Substitutions in an antibody Fv against a Rhodomicrobium phage tail assembly protein

The target was a phage tail assembly protein from Rhodomicrobium: MAAPAKETIYKLLVPVTFEGSERTEIKLRRVKARDIRDLEREDAGSAQTFFLISRLSGWPPEGVEEMDAADIEGVATIIEGFIGKKRPRR

The starting Fv, numbered sequentially along its heavy (H:) and light (L:) chains, was: VH: QVQLQESGPGLVKPSQTLSLTCTVSGYSDDSIYFWNWIRQHPGKGLEWIGYISTILMRFYNPSLKSRVTISRDTSKNQFSLKLSSVTAADTAVYYCARSEEESAYWGQGTLVTVSS VL: DVVMTQSPLSLPVTLGQPASISCRSSQSLIDSNGKNRLEWFQQRPGQSPRLLIYGASNRASGVPDRFSGSGSGTDFTLKISRVEAEDVGVYYCYQKGYTYSTFGQGTKLEIK

Predicted complex (target, then binder):
């Protein structure tokens, strides 16, 4: 069984343009414990989502803020999955 | 098997903060879950208050978000609701619930009455 | 904001007959994987809600096969093929959003 990928690529439903370049996908590294620790300091709602997406993708905040709401939700789903799947208990 | 139980005061005075805790038992967890608070006003339908996720992302009902704080203490298998500046309109049965992709587990619910 | 509208709000049904409940969302509930973020809950009198259907059409564990869900996008239906006495209660559709979740108003099912 192969190790989990270092990065996950999410194809955007709605492309985003920033810094003069159109982006059709976003690459996300896996979440680390320090990311979760730092997330606790963010206010609830969109601010924490933008914070985490920016940190895991390397995108500047202005790029993340231009993402379609459906793409934000899709990426958030992927990020929640980085914690891993529930282990079989029986 | 997973069990959820709400606890906290059943009577809260106006302008105070409603504070509830949900204790989760039968659970050991590396999986993705959403830990919700939901309420039901007397004789009315269900209203979603908000959730906290496994990675501590927090999202609240926009109509309530200025007064809501949801937090989680993973070392105690608990998550909590604080609703500030309550009025009689906040009288309801409050439920905690854990949601997953294919299942959901709900507590029994606890009535909180906001009255002088 | 995603508004969930159920119809009818009150549903008297003769025992043994089918029942159908409609739910409409103000926005599409299809996620990036093509799955619908729509659930149905049952609340029997005096009890906590119970998940019946997830992903618009999948029965949760332990739910009788007389319950079925259908629909996609903005229009969804819960059907009970043959209503039994234990089916009395209130049924809620629920959109399961990552940033915001919404219940419908509920449909009260009664035996007439």
């Amino acid at each position: 069984m192969a190790a989990p990928a270092k990065e996950t690529i999410y194809k955007l439903l709605v492309p985003v343009t920033f810094e003069g370049s159109e982006r059709t996908e976003i690459k996300l590294r896996r979440v680390k414990a320090r990311d979760i620790r730092d997330l606790e300091r963010e206010d609830a709602g969109s601010a924490q989502t933008f914070f985490l997406i920016s940190r895991l993708s390397g995108w500047p905040p202005e790029g993340v803020e231009e993402m379609d709401a459906a793409d934000i939700e899709g990426v958030a789903t992927i990020i929640e999955g980085f914690i891993g799947k529930k282990r079989p208990r029986r | 098997q997973v069990q959820l139980q709400e606890s906290g005061p059943g009577l809260v005075k106006p302008s105070q903060t409603l504070s509830l805790t949900c204790t989760v038992s039968g659970y050991s967890d590396d999986s993705i879950y959403f830990w919700n608070w939901i309420r039901q006003h007397p004789g009315k339908g269900l209203e979603w208050i908000g959730y906290i996720s496994t990675i501590l992302m927090r999202f609240y009902n926009p109509s309530l978000k200025s007064r809501v704080t949801i937090s989680r203490d993973t070392s105690k298998n608990q998550f909590s609701l604080k609703l500030s500046s309550v009025t009689a309109a906040d009288t309801a049965v409050y439920y905690c619930a854990r949601s997953e992709e294919e299942s959901a587990y709900w507590g029994q619910g606890t009535l909180v009455t906001v009255s002088s | 904001d995603v508004v969930m509208t159920q119809s009818p709000l009150s549903l008297p049904v003769t025992l043994g007959q089918p029942a159908s409940i409609s739910c409409r969302s103000s926005q599409s509930l299809i996620d990036s994987n093509g799955k619908n973020r729509l659930e149905w809950f049952q609340q029997r009198p005096g009890q906590s809600p119970r998940l019946l259907i997830y992903g618009a059409s999948n029965r949760a564990s332990g739910v009788p096969d007389r319950f079925s869900g259908s629909g996609s996008g903005t229009d969804f239906t819960l059907k009970i093929s043959r209503v039994e006495a234990e089916d009395v209660g209130v049924y809620y559709c629920y959109q399961k959003g990552y940033t915001y979740s919404t219940f419908g108003q509920g449909t009260k099912l009664e035996i007439k």

All structures and binding effects here were predicted by modelling, and experiments might show otherwise.

Step 1 combined H:I55→L and H:F59→T in CDR-H2, and was predicted to destabilize the complex severely. H:I55 had packed against target I36, E80 and I83, and H:F59 against target G45. The variant could not be placed reliably on the target, so neither substitution could be singled out.

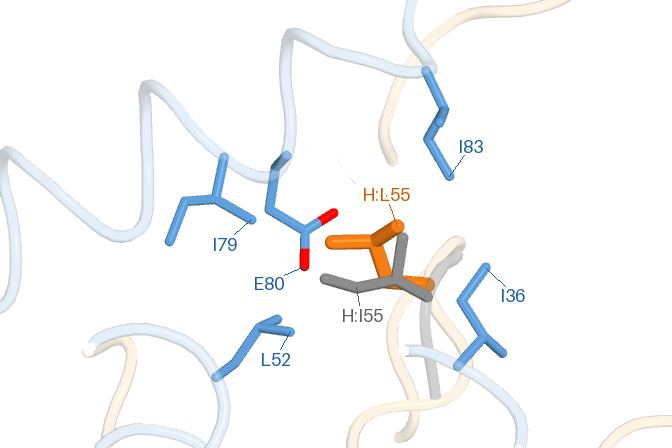
H:I55→L near target I36, E80 and I83, with the old side chain gray, the new one orange and target residues blue. Throughout, dashed lines are the polar contacts of just the one model drawn; the text goes by what most predictions agree on, which may be fewer bonds.

In step 2, H:D30→S in CDR-H1 and H:M57→L left predicted binding about unchanged. H:30 remained peripheral. The methionine had lain against target Q48, T49 and L52, whereas the shorter, branched leucine met L39 and Q48. A new hydrogen bond from H:T54 to target E80 may have offset any loss.

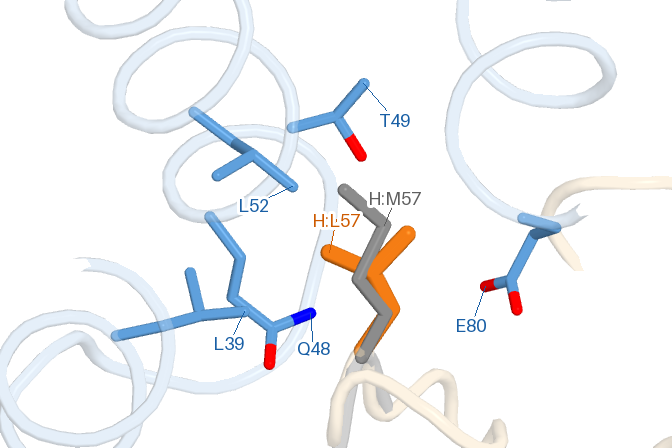
H:M57→L with target L39, Q48, T49 and L52.

Step 3, H:D30→A with H:Y33→I, came out ahead in the prediction and became the template. The aspartate had only brushed target I83, G84 and K85, and the alanine grazed G84. Neither residue at H:33 touched the target consistently. The contacts did not explain the gain, which may have come from the shape of CDR-H1.

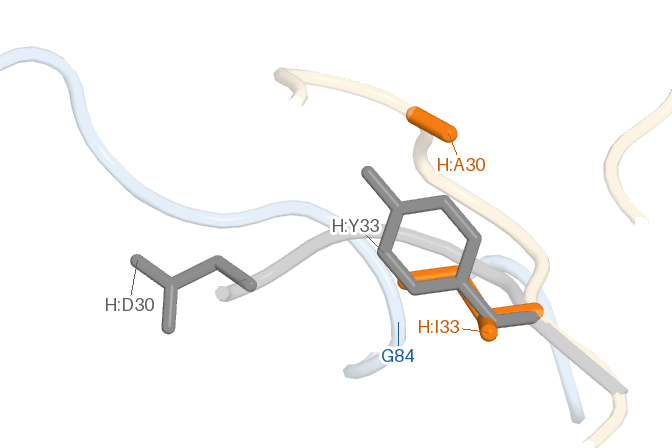
H:D30→A and H:Y33→I near target G84, with the old binder superimposed on the new pose.

With H:Y27→W and H:Y60→K, step 4 was expected to be a much weaker binder. H:Y27 in CDR-H1 had skimmed target K86 and R87, while H:Y60 in CDR-H2 had rested on target A44. Trading that ring for a flexible, charged chain may have been costly, but the new pose was too uncertain to tell.

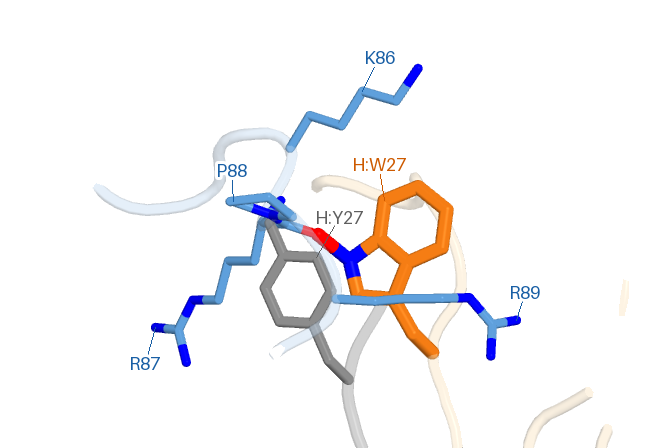
H:Y27→W beside target K86, R87, P88 and R89.

For step 5, H:F59→N with L:Y98→R in CDR-L3, the predicted effect was strongly negative. H:F59 had covered target G45, and L:Y98 had hydrogen-bonded to target T49 while packing against T49, E73 and A76. Both rings gave way to polar side chains, and no dependable binding mode emerged.

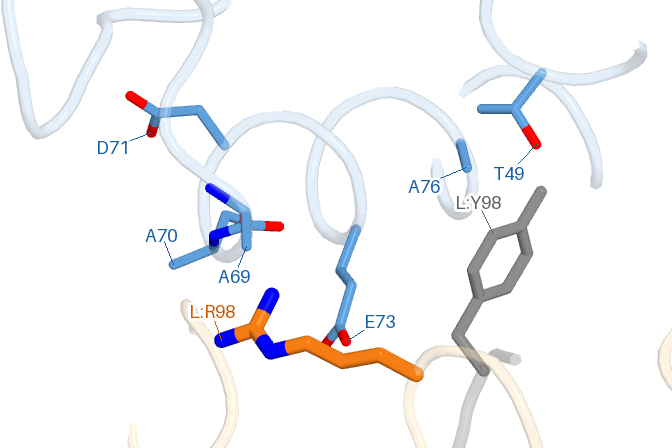
L:Y98→R near target T49, E73 and A76, with the variant superimposed on the earlier design's pose.

Step 6 introduced H:S31→M and H:I32→V in CDR-H1 and came out behind in the prediction. The methionine packed against target G84 and K85, which serine had hardly reached. Valine, however, kept only E80 of the isoleucine's contacts with target E80 and G81. Glycine leaves a helix surface exposed, and the shorter side chain may have failed to cover it.

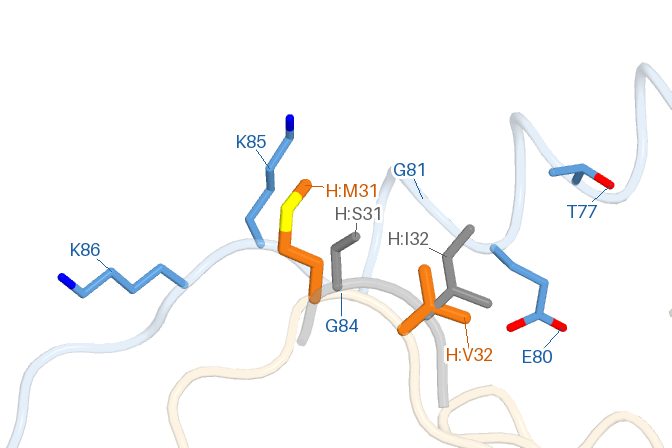
H:S31→M and H:I32→V with target E80, G81, G84 and K85.

Step 7 paired the reversion H:A30→D with H:F59→N and was predicted to destabilize the complex. The aspartate just reached target K86. Asparagine only grazed target G45 and T49, probably a poor replacement for a flat ring on G45. Elsewhere, H:S53 lost its hydrogen bond to target E80, and H:I32 shifted from G81 to G84.

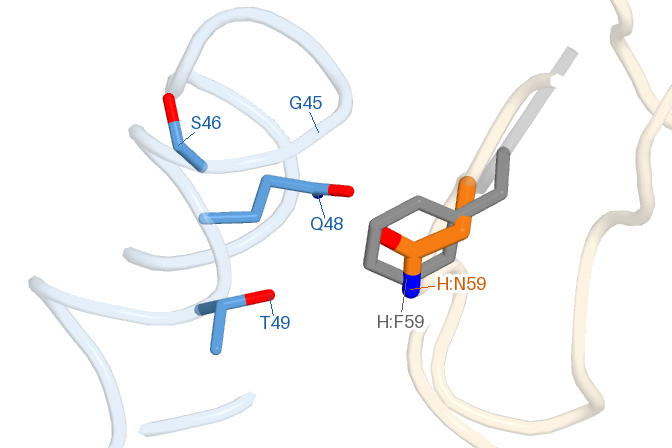
H:F59→N with target G45, S46, Q48 and T49.

The predicted effect of step 8, H:M57→L with L:Y98→F, was negative. Leucine retained target L39 and Q48 but gave up T49 and L52. Phenylalanine still packed on target E73 and A76 but, lacking a hydroxyl, lost the hydrogen bond and packing at T49. Since H:M57→L had appeared tolerable in step 2, the missing hydroxyl was a plausible cause, though not an isolated one.

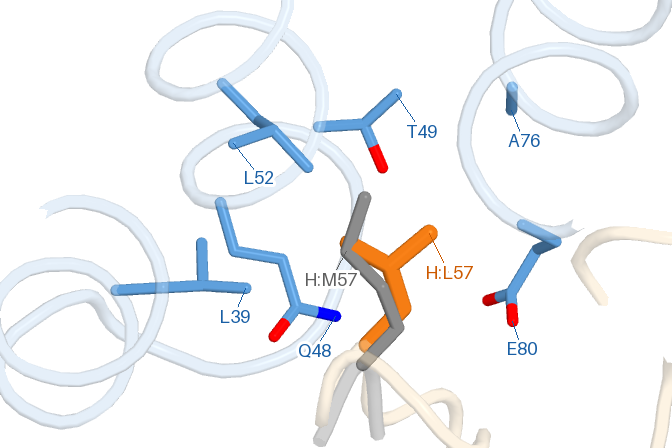
H:M57→L with target L39, Q48, T49 and L52.

H:L56→M and L:Y98→R, in step 9, gave what was expected to be a weaker binder. H:56 exchanged target I36 for E40 and a backbone hydrogen bond to Q48. The arginine left target T49 and E73, hydrogen-bonded to T77 and formed a salt bridge with E80. Meanwhile H:S53 and H:I55 lost their hold on E80, suggesting that the new charge pair came at the expense of existing contacts.

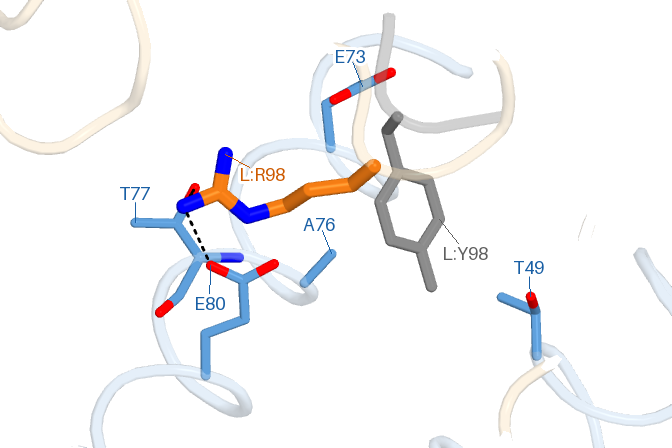
L:Y98→R with target T49, E73, A76, T77 and E80.

Step 10, H:F34→Y in CDR-H1 with H:F59→Y, was predicted to stabilize the complex, and both were carried into the template. H:34 touched target E80 only lightly with either ring. H:Y59 kept the packing on target G45, extended it to S46 and hydrogen-bonded to T49. Adding a hydroxyl while preserving the ring was the likelier source of the gain, although the substitutions were not tested apart.

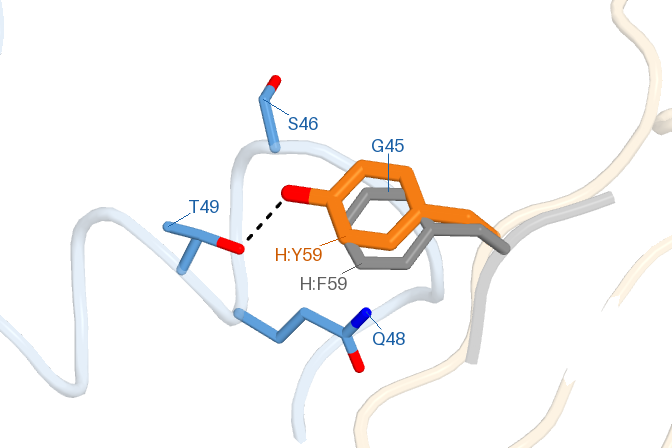
H:F59→Y with target G45, S46, Q48 and T49.

In step 11, H:Y34→K with L:S32→P in CDR-L1 came out behind in the prediction. Lysine turned a slight contact with target E80 into a salt bridge, and proline packed on target Y10, G74 and T77, a surface serine had scarcely engaged. Yet H:S53 lost its bond to E80 and H:I32 left G81. As in step 9, a positive charge may have disturbed the arrangement around this glutamate.

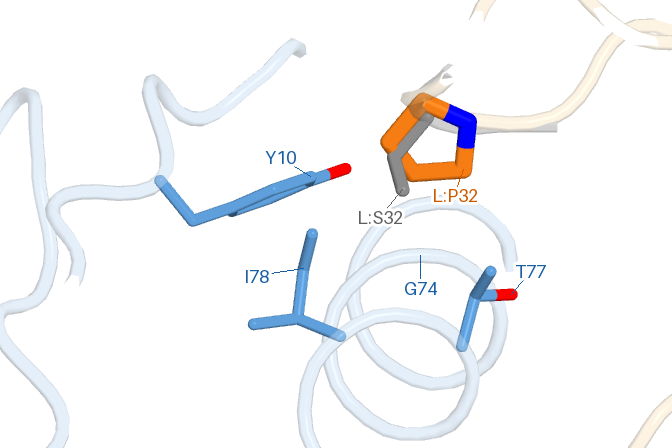
L:S32→P with target Y10, G74 and T77, the old binder superimposed on the new pose.

Step 12 made H:T54→L and H:L56→G in CDR-H2. Expected to be a stronger binder, it became the template. Leucine at H:54 packed against target I83, a nonpolar partner that threonine had only brushed. Glycine gave up the packing on target I36 and E40 and lay loosely by L39 and Q48. Better hydrophobic contact, a freer loop backbone or both could have outweighed that loss.

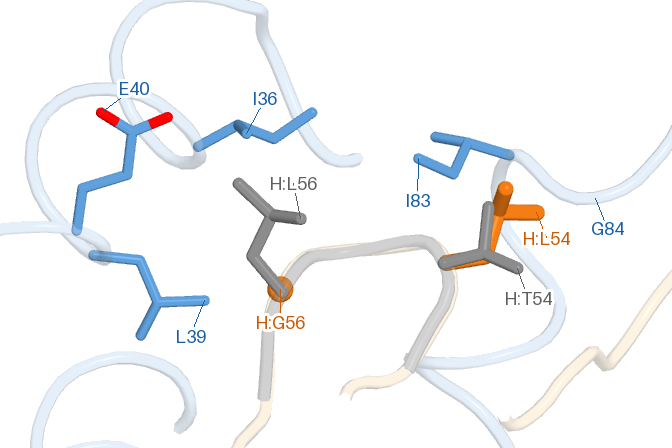
H:T54→L and H:L56→G with target I36, L39, E40 and I83.

H:S103→A in CDR-H3 and L:S32→T made no clear difference to the prediction in step 13. H:103 had no lasting target contact in either form. Threonine at L:32 packed on target L13 and A70, where serine had skimmed Y10, A70 and G74, but this extra contact at the rim apparently counted for little.

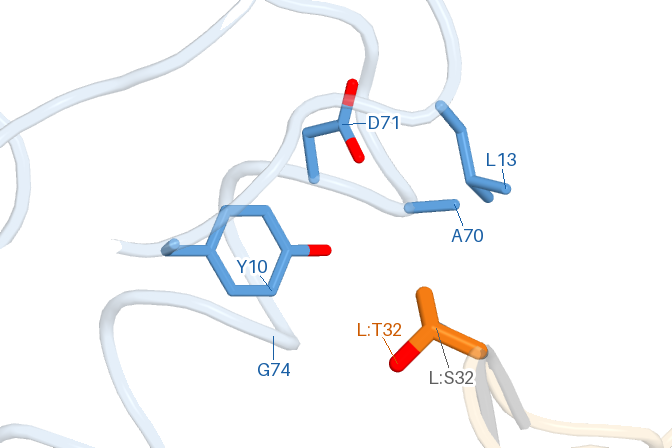
L:S32→T with target Y10, L13, A70 and G74.

Step 14, H:S28→Y with H:L54→F, had a strongly negative predicted effect. H:28 in CDR-H1 still made no consistent contact, and phenylalanine met target I83 as leucine had. H:Y34 gained a hydrogen bond to target E80, but H:S53 lost its own, while H:S31 and H:I32 left G84 and G81. Either bulky ring might have displaced the loops from this helix.

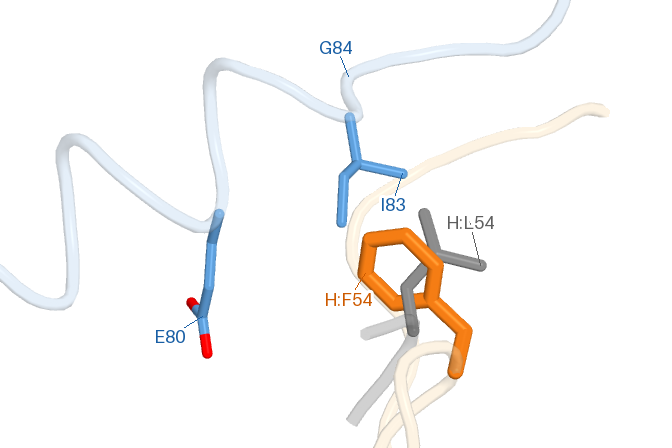
H:L54→F with target E80, I83 and G84.

Step 15 brought together H:M57→L and L:S32→T and was predicted to bind about as well as the template. Leucine held target L39, Q48 and L52 but not T49, and threonine packed on target A70. New hydrogen bonds, from L:Y98 to target T49 and from the H:I55 backbone to E80, perhaps balanced this loss and that of H:I32 on G81.

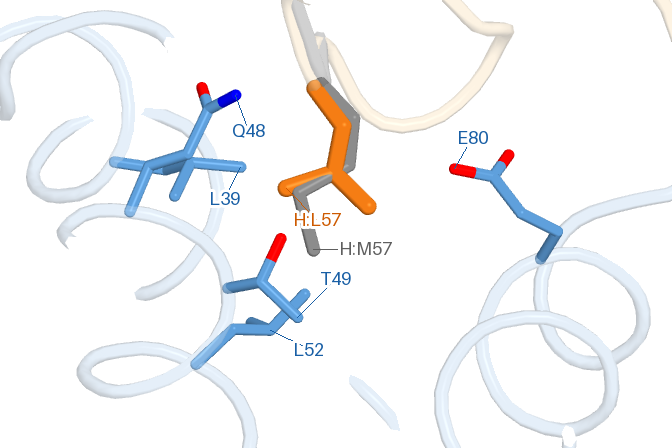
H:M57→L with target L39, Q48, T49 and L52.

The best design was therefore that of step 12, carrying H:D30→A, H:Y33→I, H:F34→Y, H:T54→L, H:L56→G and H:F59→Y. It had a confidently modelled interface and was expected to be a far stronger binder than the starting Fv: VH: QVQLQESGPGLVKPSQTLSLTCTVSGYSDASIIYWNWIRQHPGKGLEWIGYISLIGMRYYNPSLKSRVTISRDTSKNQFSLKLSSVTAADTAVYYCARSEEESAYWGQGTLVTVSS VL: DVVMTQSPLSLPVTLGQPASISCRSSQSLIDSNGKNRLEWFQQRPGQSPRLLIYGASNRASGVPDRFSGSGSGTDFTLKISRVEAEDVGVYYCYQKGYTYSTFGQGTKLEIK

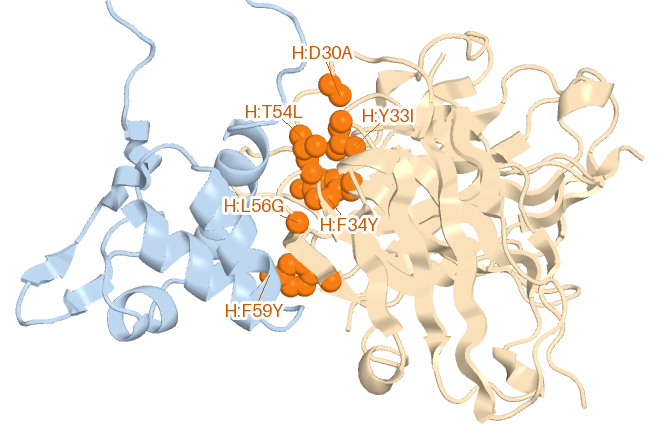
The final complex, with the target pale blue, the binder pale orange and side chains that differ from the start as orange spheres.

Overall, the predictions favored a binder that gripped two parts of the target, mainly through CDR-H2. Around target I79, E80, G81 and I83, they favored aliphatic side chains at H:I32, H:L54 and H:I55, with the small H:S53 hydrogen-bonding to E80 and H:Y34 alongside. On the stretch from target L39 to L52, they favored methionine at H:57, with leucine sometimes tolerated, and a tyrosine at H:59 that covered G45 and bonded to T49. H:R58, never substituted, hydrogen-bonded to Q48 and the backbone of L39, E42 and G45, while H:Y60 rested on A44. Tyrosine was preferred at L:98, against target E73 and A76, and glycine sufficed at H:56.

Because substitutions came in pairs, the cautions applied to combinations. The predictions disfavored variants that put small polar residues at H:59, replaced L:Y98, shortened H:I32 or added aromatic bulk at H:28 and H:54. They also disfavored new salt bridges to target E80 that came at the cost of the H:S53 hydrogen bond.